A binder for this site on a bacterial MarR family transcriptional regulator has to cover a largely helical surface where leucine, methionine and alanine lie among arginines and aspartates. The chemical problem is to bury the nonpolar patches without leaving the neighboring charges stripped of both water and partners.

Target sequence: MFFLKDMPSQQMVGTYAKAYGADPDHITSALMMMRRASLLIRSLDAYFALHGLSQLRFLVLIVIDREPDRTSLTPNEIAQRIDVSKPVMTRTLQSLQKDGLITLSNNPSDGRSKEAALTPDGHQRLQDTLPGYFKLLSEEITKPSTANS

Starting minibinder, 93 residues: DDDDDDEEIDFDALIAEVKNIANEAIQIAKAAGLSKFMIEFAKEEFQGIIKIFEAMKITKFNDKDEVLSYVEDAKDEKNSVKRLAAEHLAANQ

A model of the two together, with the target as the first chain:
């Protein structure tokens, strides 16, 4: 039984709980929480796509925007904050640059490194996306935990 | 720009592919006698991916690797359904 992608039958959950002294309602609740999380992720991804983003592109914009004392970050700094590989980050930054949401320019202090900064369109895209993002999260957490939710 | 002109992603083809994957997975689940709950969950996962592609089509989303990751998610969901179906049939012997 695979607890992340596979949902066991109601009979198997009951049998497993009885065999190992677990509360079947607790097991069912945990599995339902995983299902709701998966569906929330799909809803957020569709929402980001309507704004021409993805979760990763959205996180890149936020990480750059909220840097307290700088207007730009290197690809390595951004990748470290998001915990993604450098090849994935490089591709993502090139895609964001192609869409006009960031600039990539040489570091004035180190001519071999590039830094990413938000364009005015990048700032605007983030401002347009944030309200609906928070609304979707808030609606999920305030949603009744019924069988119909 | 001056690159290959076939970089545009055919989201209609991808949506059709996910629908075919979904139909196969649901047929397997029903034939194995999986619960209505498990069948509905699988349907919602596939529909979630289809909605993502519909949104990406509207905005002409252009990161092919991210798009392909959703196709892989659909294939993974079908494989999870097949695995659950096999386990369910074995448990009923």
């Amino acid at each position: 039984m695979f607890f992340l992608k596979d949902m066991p039958s109601q009979q198997m959950v009951g049998t497993y709980a009885k065999a190992y002294g677990a509360d079947p309602d607790h097991i069912t609740s945990a599995l339902m929480m995983m299902r709701r999380a998966s569906l929330l992720i799909r809803s957020l991804d569709a929402y980001f796509a309507l704004h021409g983003l993805s979760q990763l592109r959205f996180l890149v914009l936020i990480v750059i925007d909220r840097e307290p004392d700088r207007t730009s970050l290197t690809p390595n700094e951004i990748a470290q904050r998001i915990d993604v590989s450098k090849p994935v980050m490089t591709r993502t930054l090139q895609s964001l640059q192609k869409d006009g949401l960031i600039t990539l320019s040489n570091n004035p202090s180190d001519g071999r490194s590039k830094e990413a900064a938000l364009t005015p369109d990048g700032h605007q895209r983030l401002q347009d996306t944030l309200p609906g993002y928070f609304k979707l999260l808030s609606e999920e957490i305030t949603k009744p935990s019924t069988a119909n939710s | 720009d001056d690159d290959d002109d076939d970089e545009e992603i055919d989201f209609d083809a991808l949506i059709a592919e996910v629908k075919n994957i979904a139909n196969e997975a649901i047929q397997i689940a029903k034939a194995a006698g999986l619960s209505k709950f498990m069948i509905e969950f699988a349907k919602e996962e596939f529909q979630g991916i289809i909605k993502i592609f519909e949104a990406m089509k509207i905005t002409k989303f252009n990161d092919k690797d991210e798009v392909l990751s959703y196709v892989e998610d659909a294939k993974d969901e079908k494989n999870s359904v097949k695995r659950l179906a096999a386990e369910h049939l074995a448990a009923n012997q």

All structures and binding outcomes here come from computation, not experiment. Each step mutates the parent sequence, the best binder so far, and is compared with it. Target residues are marked as such, and all others belong to the binder.

Step 1 makes E44->R/K51->Y/D73->I. In helix 2, E44 rests on target L39 and K51 grazes target A46, while D73 in helix 3 forms a salt bridge with target R42. The variant is a far poorer predicted binder, with no reliable bound arrangement. Removing two acids and adding an arginine probably suits this arginine-rich surface badly.

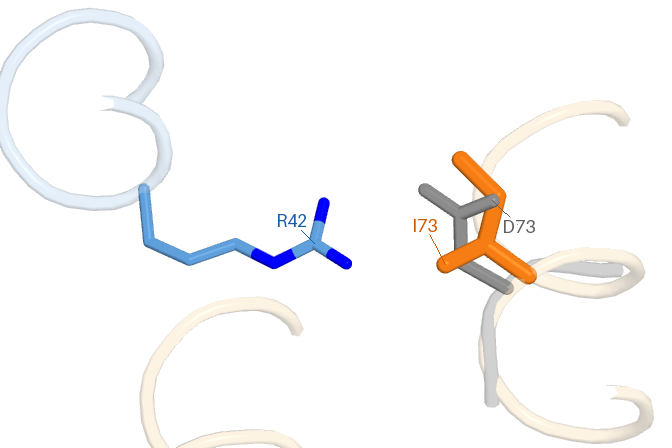
D73->I is overlaid on the parent pose beside target R42, with the old side chain gray, the new one orange and target residues blue. Dashes in these pictures mark polar contacts in a single prediction; the text goes by what most predictions agree on, which may be fewer bonds.

Step 2 introduces E45->R/I49->M/A55->E along helix 2. E45 hydrogen-bonds to target S38 and pairs with target R42, which I49 also touches, and A55 lies against target A49 and L50. The predicted loss is large, and the binder cannot be placed with confidence. Repulsion between R45 and target R42 is a plausible cause, as is a charge forced against nonpolar side chains at position 55.

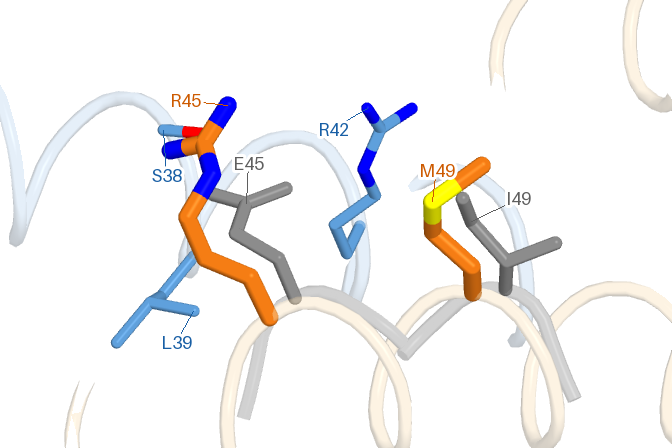
E45->R/I49->M is overlaid on the parent pose with target S38, L39 and R42.

Step 3 tests I52->T/D65->F/S80->A. I52 in helix 2 contacts target R42, D45 and A46. In helix 3, D65 forms a salt bridge with target R91, and S80 hydrogen-bonds to target D6. The combination is computed to be favorable and becomes the parent sequence. T52 stays against target D45 and hydrogen-bonds to the backbone of target A46, F65 lies on target R91, and A80 only brushes target K5. The new backbone bond and an aromatic face against arginine may outweigh the lost polar contacts, though no mutation is isolated.

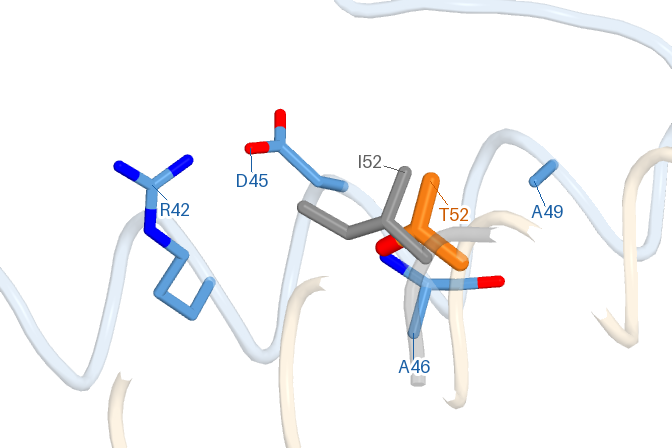
I52->T is shown with target R42, D45, A46 and A49.

Step 4 shortens two side chains with T59->S/E66->D. T59 hydrogen-bonds to the backbone of target A49 and touches target L50 and G52, while E66 hydrogen-bonds to target S54. The pair is predicted to destabilize the complex greatly. Both bonds survive, but S59 no longer reaches target G52, and N62 loses a hydrogen bond to target R57. Keeping the bonds with smaller side chains may displace the intervening loop.

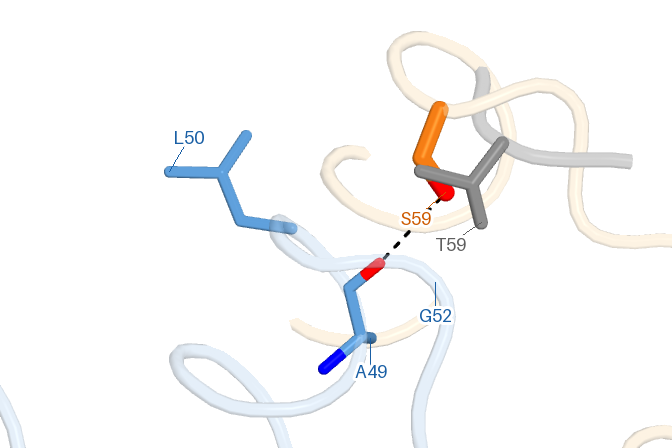
T59->S is shown with target A49, L50 and G52.

Step 5 makes A80->D/H88->S in helix 3, where A80 skims target K5 and H88 has no lasting contact. Predicted binding is essentially unchanged, and the parent sequence stays. D80 only grazes target K5, D6 and M7, and L84 leaves target S9. Both mutated positions appear peripheral.

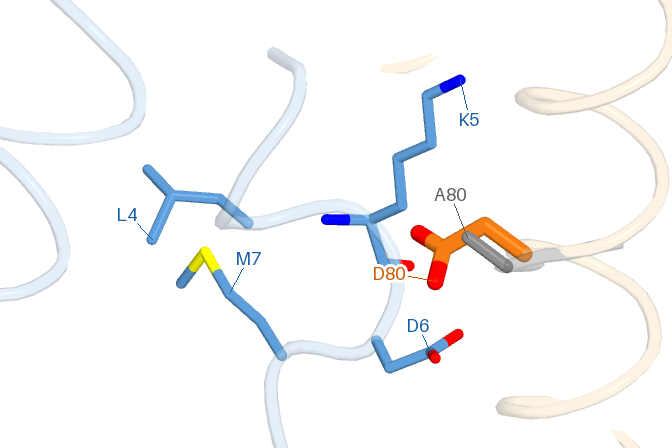
A80->D is shown with target L4, K5, D6 and M7.

Step 6 combines E45->D/A55->V/D73->R. Both acids pair with target R42, E45 also contacts target S38 and L39, and A55 meets target A49 and L50. The variant underperforms severely in silico, and no dependable binding mode emerges. A likely contributor is that one partner of target R42 is shortened while the other becomes repulsive.

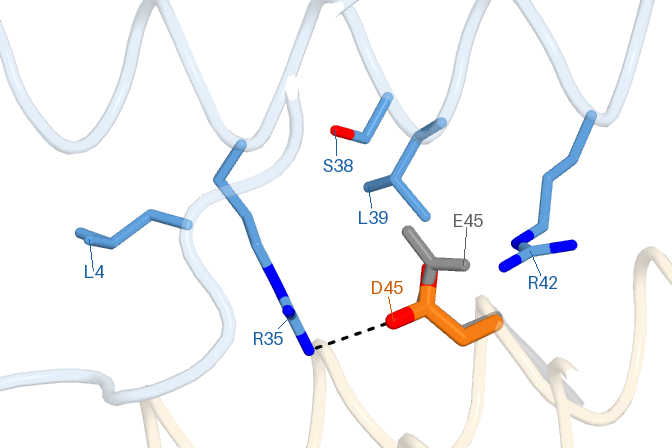
E45->D is shown with target L4, R35, S38, L39 and R42.

Step 7 applies I49->T/F65->Y to residues that rest on target R42 and R91, respectively. The result is a poorer predicted binder. Y65 still meets target R91, but T49 loses steady contact, E45 lets go of target S38 and L39, and N62 loses its bond to target R57. Isoleucine may help organize the contacts around target R42, although the added tyrosine hydroxyl could also matter.

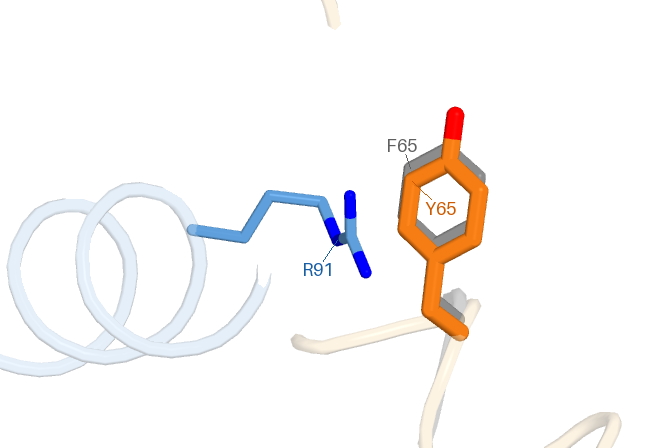
F65->Y is shown with target R91.

Step 8 makes A55->V/E77->D. A55 faces target A49 and L50, whereas E77 has no steady partner. The mutations are computed to be strongly unfavorable. V55 keeps the same neighbors and D77 reaches target L4, but E45 separates from target L39 and T59 from target G52. Branched valine may wedge helix 2 out of position, though its effect is not isolated.

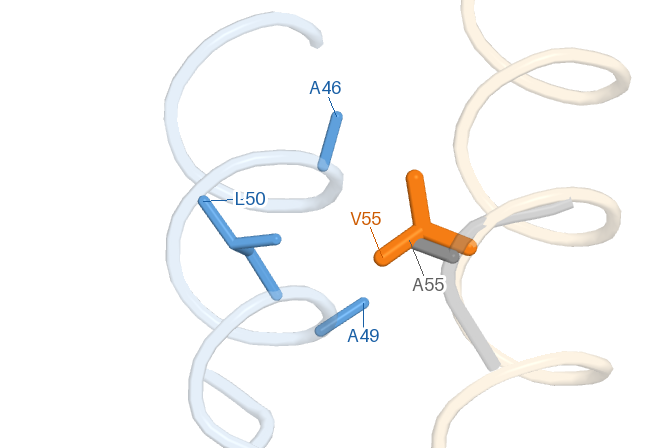
A55->V is shown with target A46, A49 and L50.

Step 9 introduces E40->D/A55->G in helix 2. E40 has no persistent contact, and A55 sits against target A49 and L50. This gives a predicted gain, and both mutations are carried forward. D40 remains unengaged, and G55 touches the same two residues only lightly. No new contact explains the gain, but removing the methyl group may let the helix settle more comfortably.

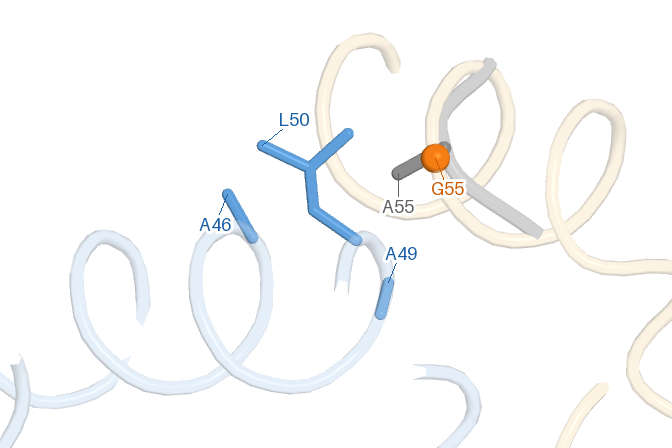
A55->G is shown with target A46, A49 and L50.

Step 10 tests N23->K/F37->W/Y70->F. N23 in helix 1 has no steady contact, F37 in helix 2 touches target M32, R35 and S149, and Y70 in helix 3 lies against target D45 and hydrogen-bonds to it. The variant ties with the parent sequence in silico and is not kept. W37 spans target M7, L31, M32 and R35, F70 stays on target D45 without the bond, and K23 remains free. The wider aromatic contact brings no evident net benefit here.

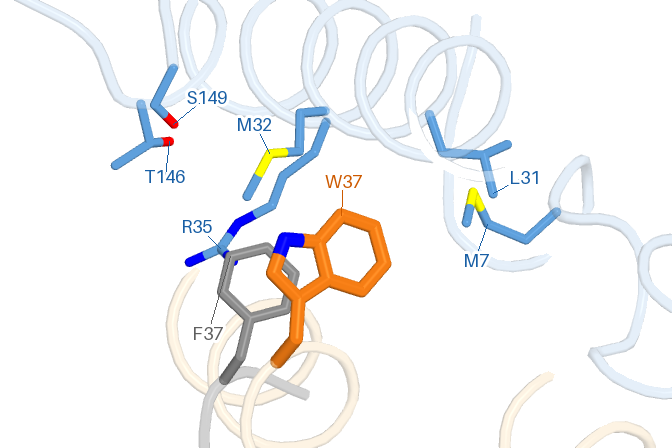
F37->W is shown with target M7, L31, M32, R35, T146 and S149.

Step 11 makes F37->W/D73->E. F37 again starts on target M32, R35 and S149, and D73 both touches and pairs with target R42. The change is computed to be neutral, so the parent sequence stands. W37 spreads as before, E73 keeps the salt bridge, F41 gains target M7 and S38, and E44 pairs with target R35. The contacts do not explain why these additions yield no gain.

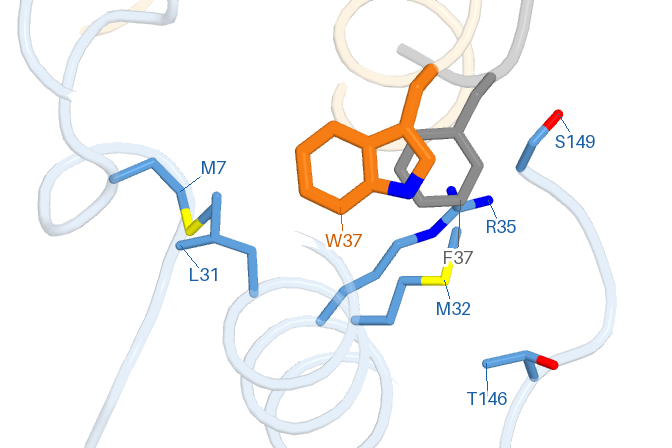
F37->W is drawn among target M7, L31, M32, R35, T146 and S149.

Step 12 introduces F41->V/I58->V/F65->E. F41 covers target R35 and L39, I58 grazes target L50, and F65 lies on target R91. A predicted loss follows. E65 forms a salt bridge with target R91, but V41 keeps only target R35 and V58 has no steady contact. An ion pair apparently does not repay the reduced nonpolar coverage.

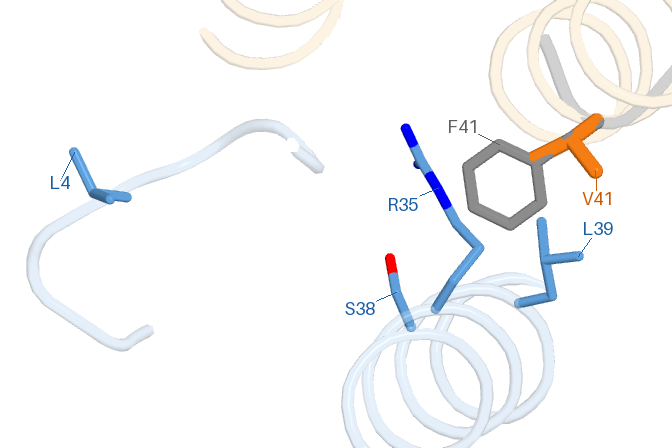
F41->V is shown with target L4, R35, S38 and L39.

Step 13 combines G48->A/N62->D/D73->H. G48 lightly touches target R42 and A46, loop residue N62 hydrogen-bonds to target S95 and D99, and D73 pairs with target R42. The variant is a much poorer predicted binder. D62 forms salt bridges with target R57 and K98 but sits near the like charge of target D99. A48 meets target R42, while I49 loses it and H73 turns to target F3. Repulsion at the loop and the broken salt bridge may both contribute.

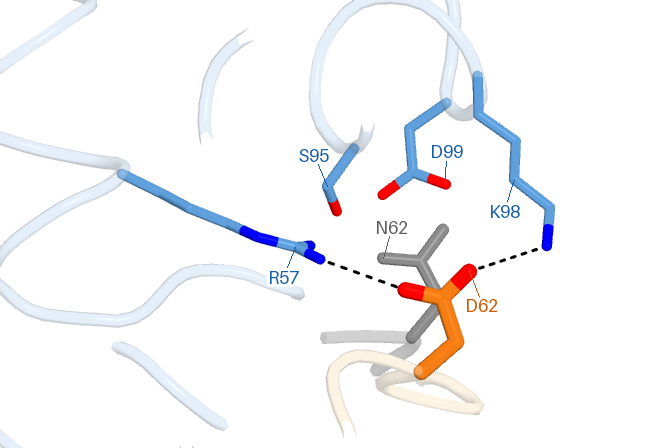
N62->D is shown with target R57, S95, K98 and D99.

Step 14 makes I49->M/F65->I/E66->R, replacing residues that contact target R42, R91 and S54, respectively. The set is computed to be highly unfavorable and leaves the binder's placement uncertain. R66 may be repelled by nearby target arginines, and I65 lacks a flat ring to lay against target R91.

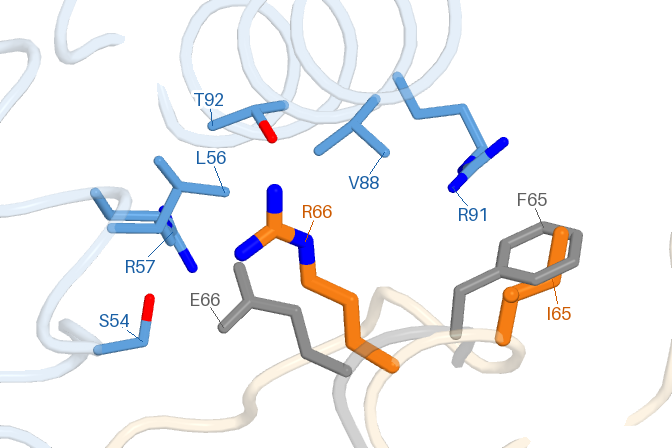
F65->I/E66->R is overlaid on the parent pose with target S54, L56, R57, V88, R91 and T92.

Step 15 tests F37->Y/K51->Y/Y70->L. F37 contacts target M32, R35 and S149, K51 skims target A46, and Y70 engages target D45. The variant underperforms by a wide margin in silico. Y37 retains only target R35, Y51 remains marginal, and L70 leaves target D45 to graze target R42. A hydroxyl may be ill suited to the nonpolar patch at target M32, and leucine probably cannot match a ring's reach.

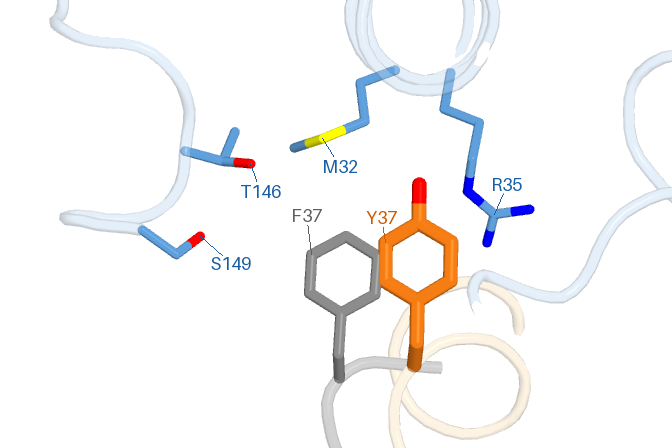
F37->Y is shown with target M32, R35, T146 and S149.

Step 16 makes F37->W/Y70->F/D73->E. F37 rests on target M32, R35 and S149, Y70 hydrogen-bonds to target D45, and D73 pairs with target R42. The trio is predicted to stabilize the complex and becomes the parent sequence. The contacts of step 11 return, W37 adds a backbone hydrogen bond to target R35, and F70 lies on target D45. Only Y70->F separates this variant from step 11, yet step 10 contains it without a gain. Its benefit therefore seems to depend on context, perhaps because losing the hydroxyl lets helix 3 adjust to the longer E73.

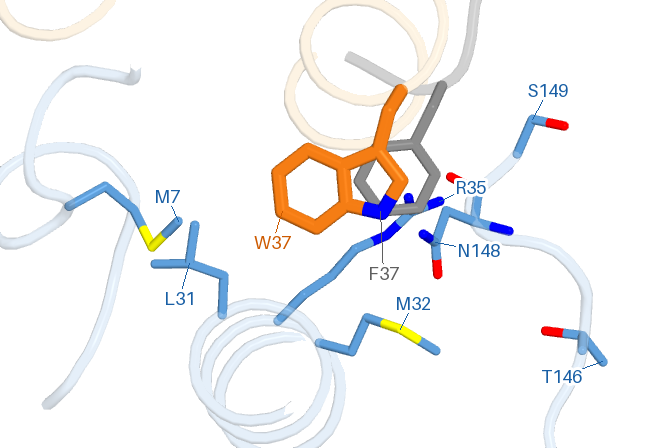
F37->W is shown with target M7, L31, M32, R35, T146, N148 and S149.

Step 17 introduces D63->E/F70->M/L84->A. Loop residue D63 touches target S95, F70 meets target D45, and L84 brushes target L4, M7, P8 and S9. The predicted loss is large. E63 and M70 make only glancing contacts and A84 has no steady one. Although R83 gains a salt bridge with target D6, W37 loses target L31 and its backbone bond, and F41 loses target M7. These distant changes suggest that the whole binder shifts.

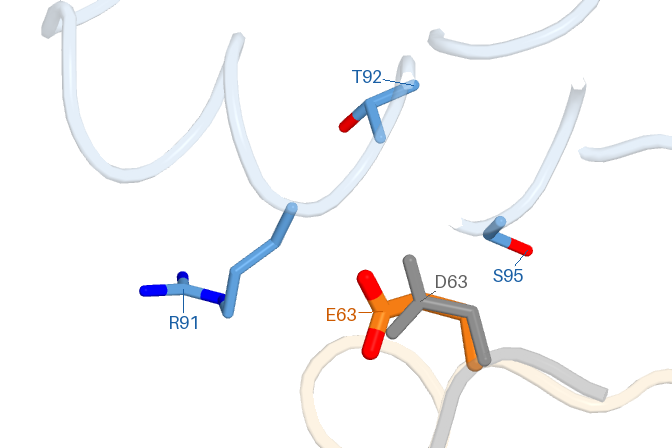
D63->E is shown with target R91, T92 and S95.

Step 18 combines F61->D/F65->D/E87->I. Loop residue F61 nestles against target G52, L53, S54 and R57, F65 lies on target R91, and E87 touches target S9. The mutations are predicted to destabilize the complex severely, and no trustworthy bound structure results. Two small, strongly hydrated acids probably cannot replace the surface that the rings bury.

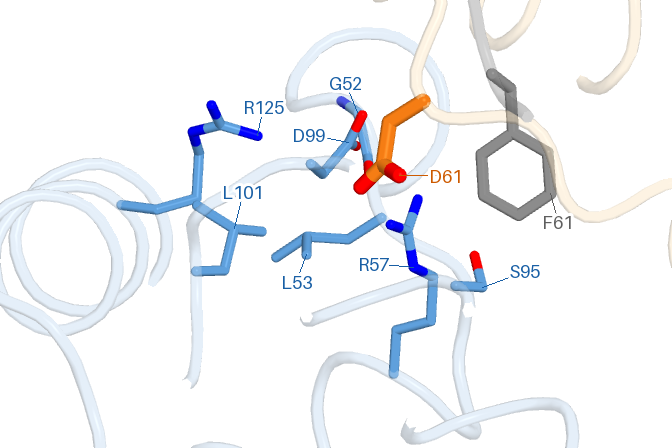
F61->D is overlaid on the parent pose with target G52, L53, R57, S95, D99, L101 and R125.

The best design overall comes from step 16. It carries F37->W/E40->D/I52->T/A55->G/D65->F/Y70->F/D73->E/S80->A and is a far better predicted binder than the start, with a confidently modelled interface.

Final sequence: DDDDDDEEIDFDALIAEVKNIANEAIQIAKAAGLSKWMIDFAKEEFQGIIKTFEGMKITKFNDKFEVLSFVEEAKDEKNAVKRLAAEHLAANQ

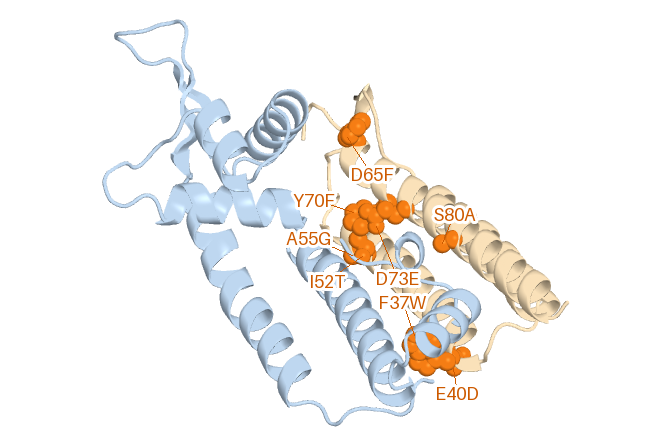
The final complex shows the target in pale blue and the binder in pale orange, with side chains that differ from the start as orange spheres.

The predictions favor an acidic center flanked by aromatic anchors. E45, E73 and E77 pair with target R42, I49 rests against it, and E44 pairs with target R35. On one side, W37 and F41 cover the patch formed by target M7, L31, M32, R35 and L39. On the other, F61 fits against target G52, L53, S54 and R57, and F65 lies on target R91. F70, against target D45, is favored in company with W37 and E73. Hydrogen bonds come from T52 and T59 to the target backbone, from neutral N62 to target S95 and D99, and from E66 to target S54. Position 55 appears to need a minimal residue, with glycine in the best design.

Because mutations are tested in groups, the individual preferences remain inferences. The predictions disfavor variants that place arginine at 44, 45, 66 or 73, remove the acid at 73, enlarge 55, shorten 59 and 66 together, or give up the rings at 41, 61, 65 or 70. They also suggest that an extra salt bridge does not compensate for lost packing on this surface.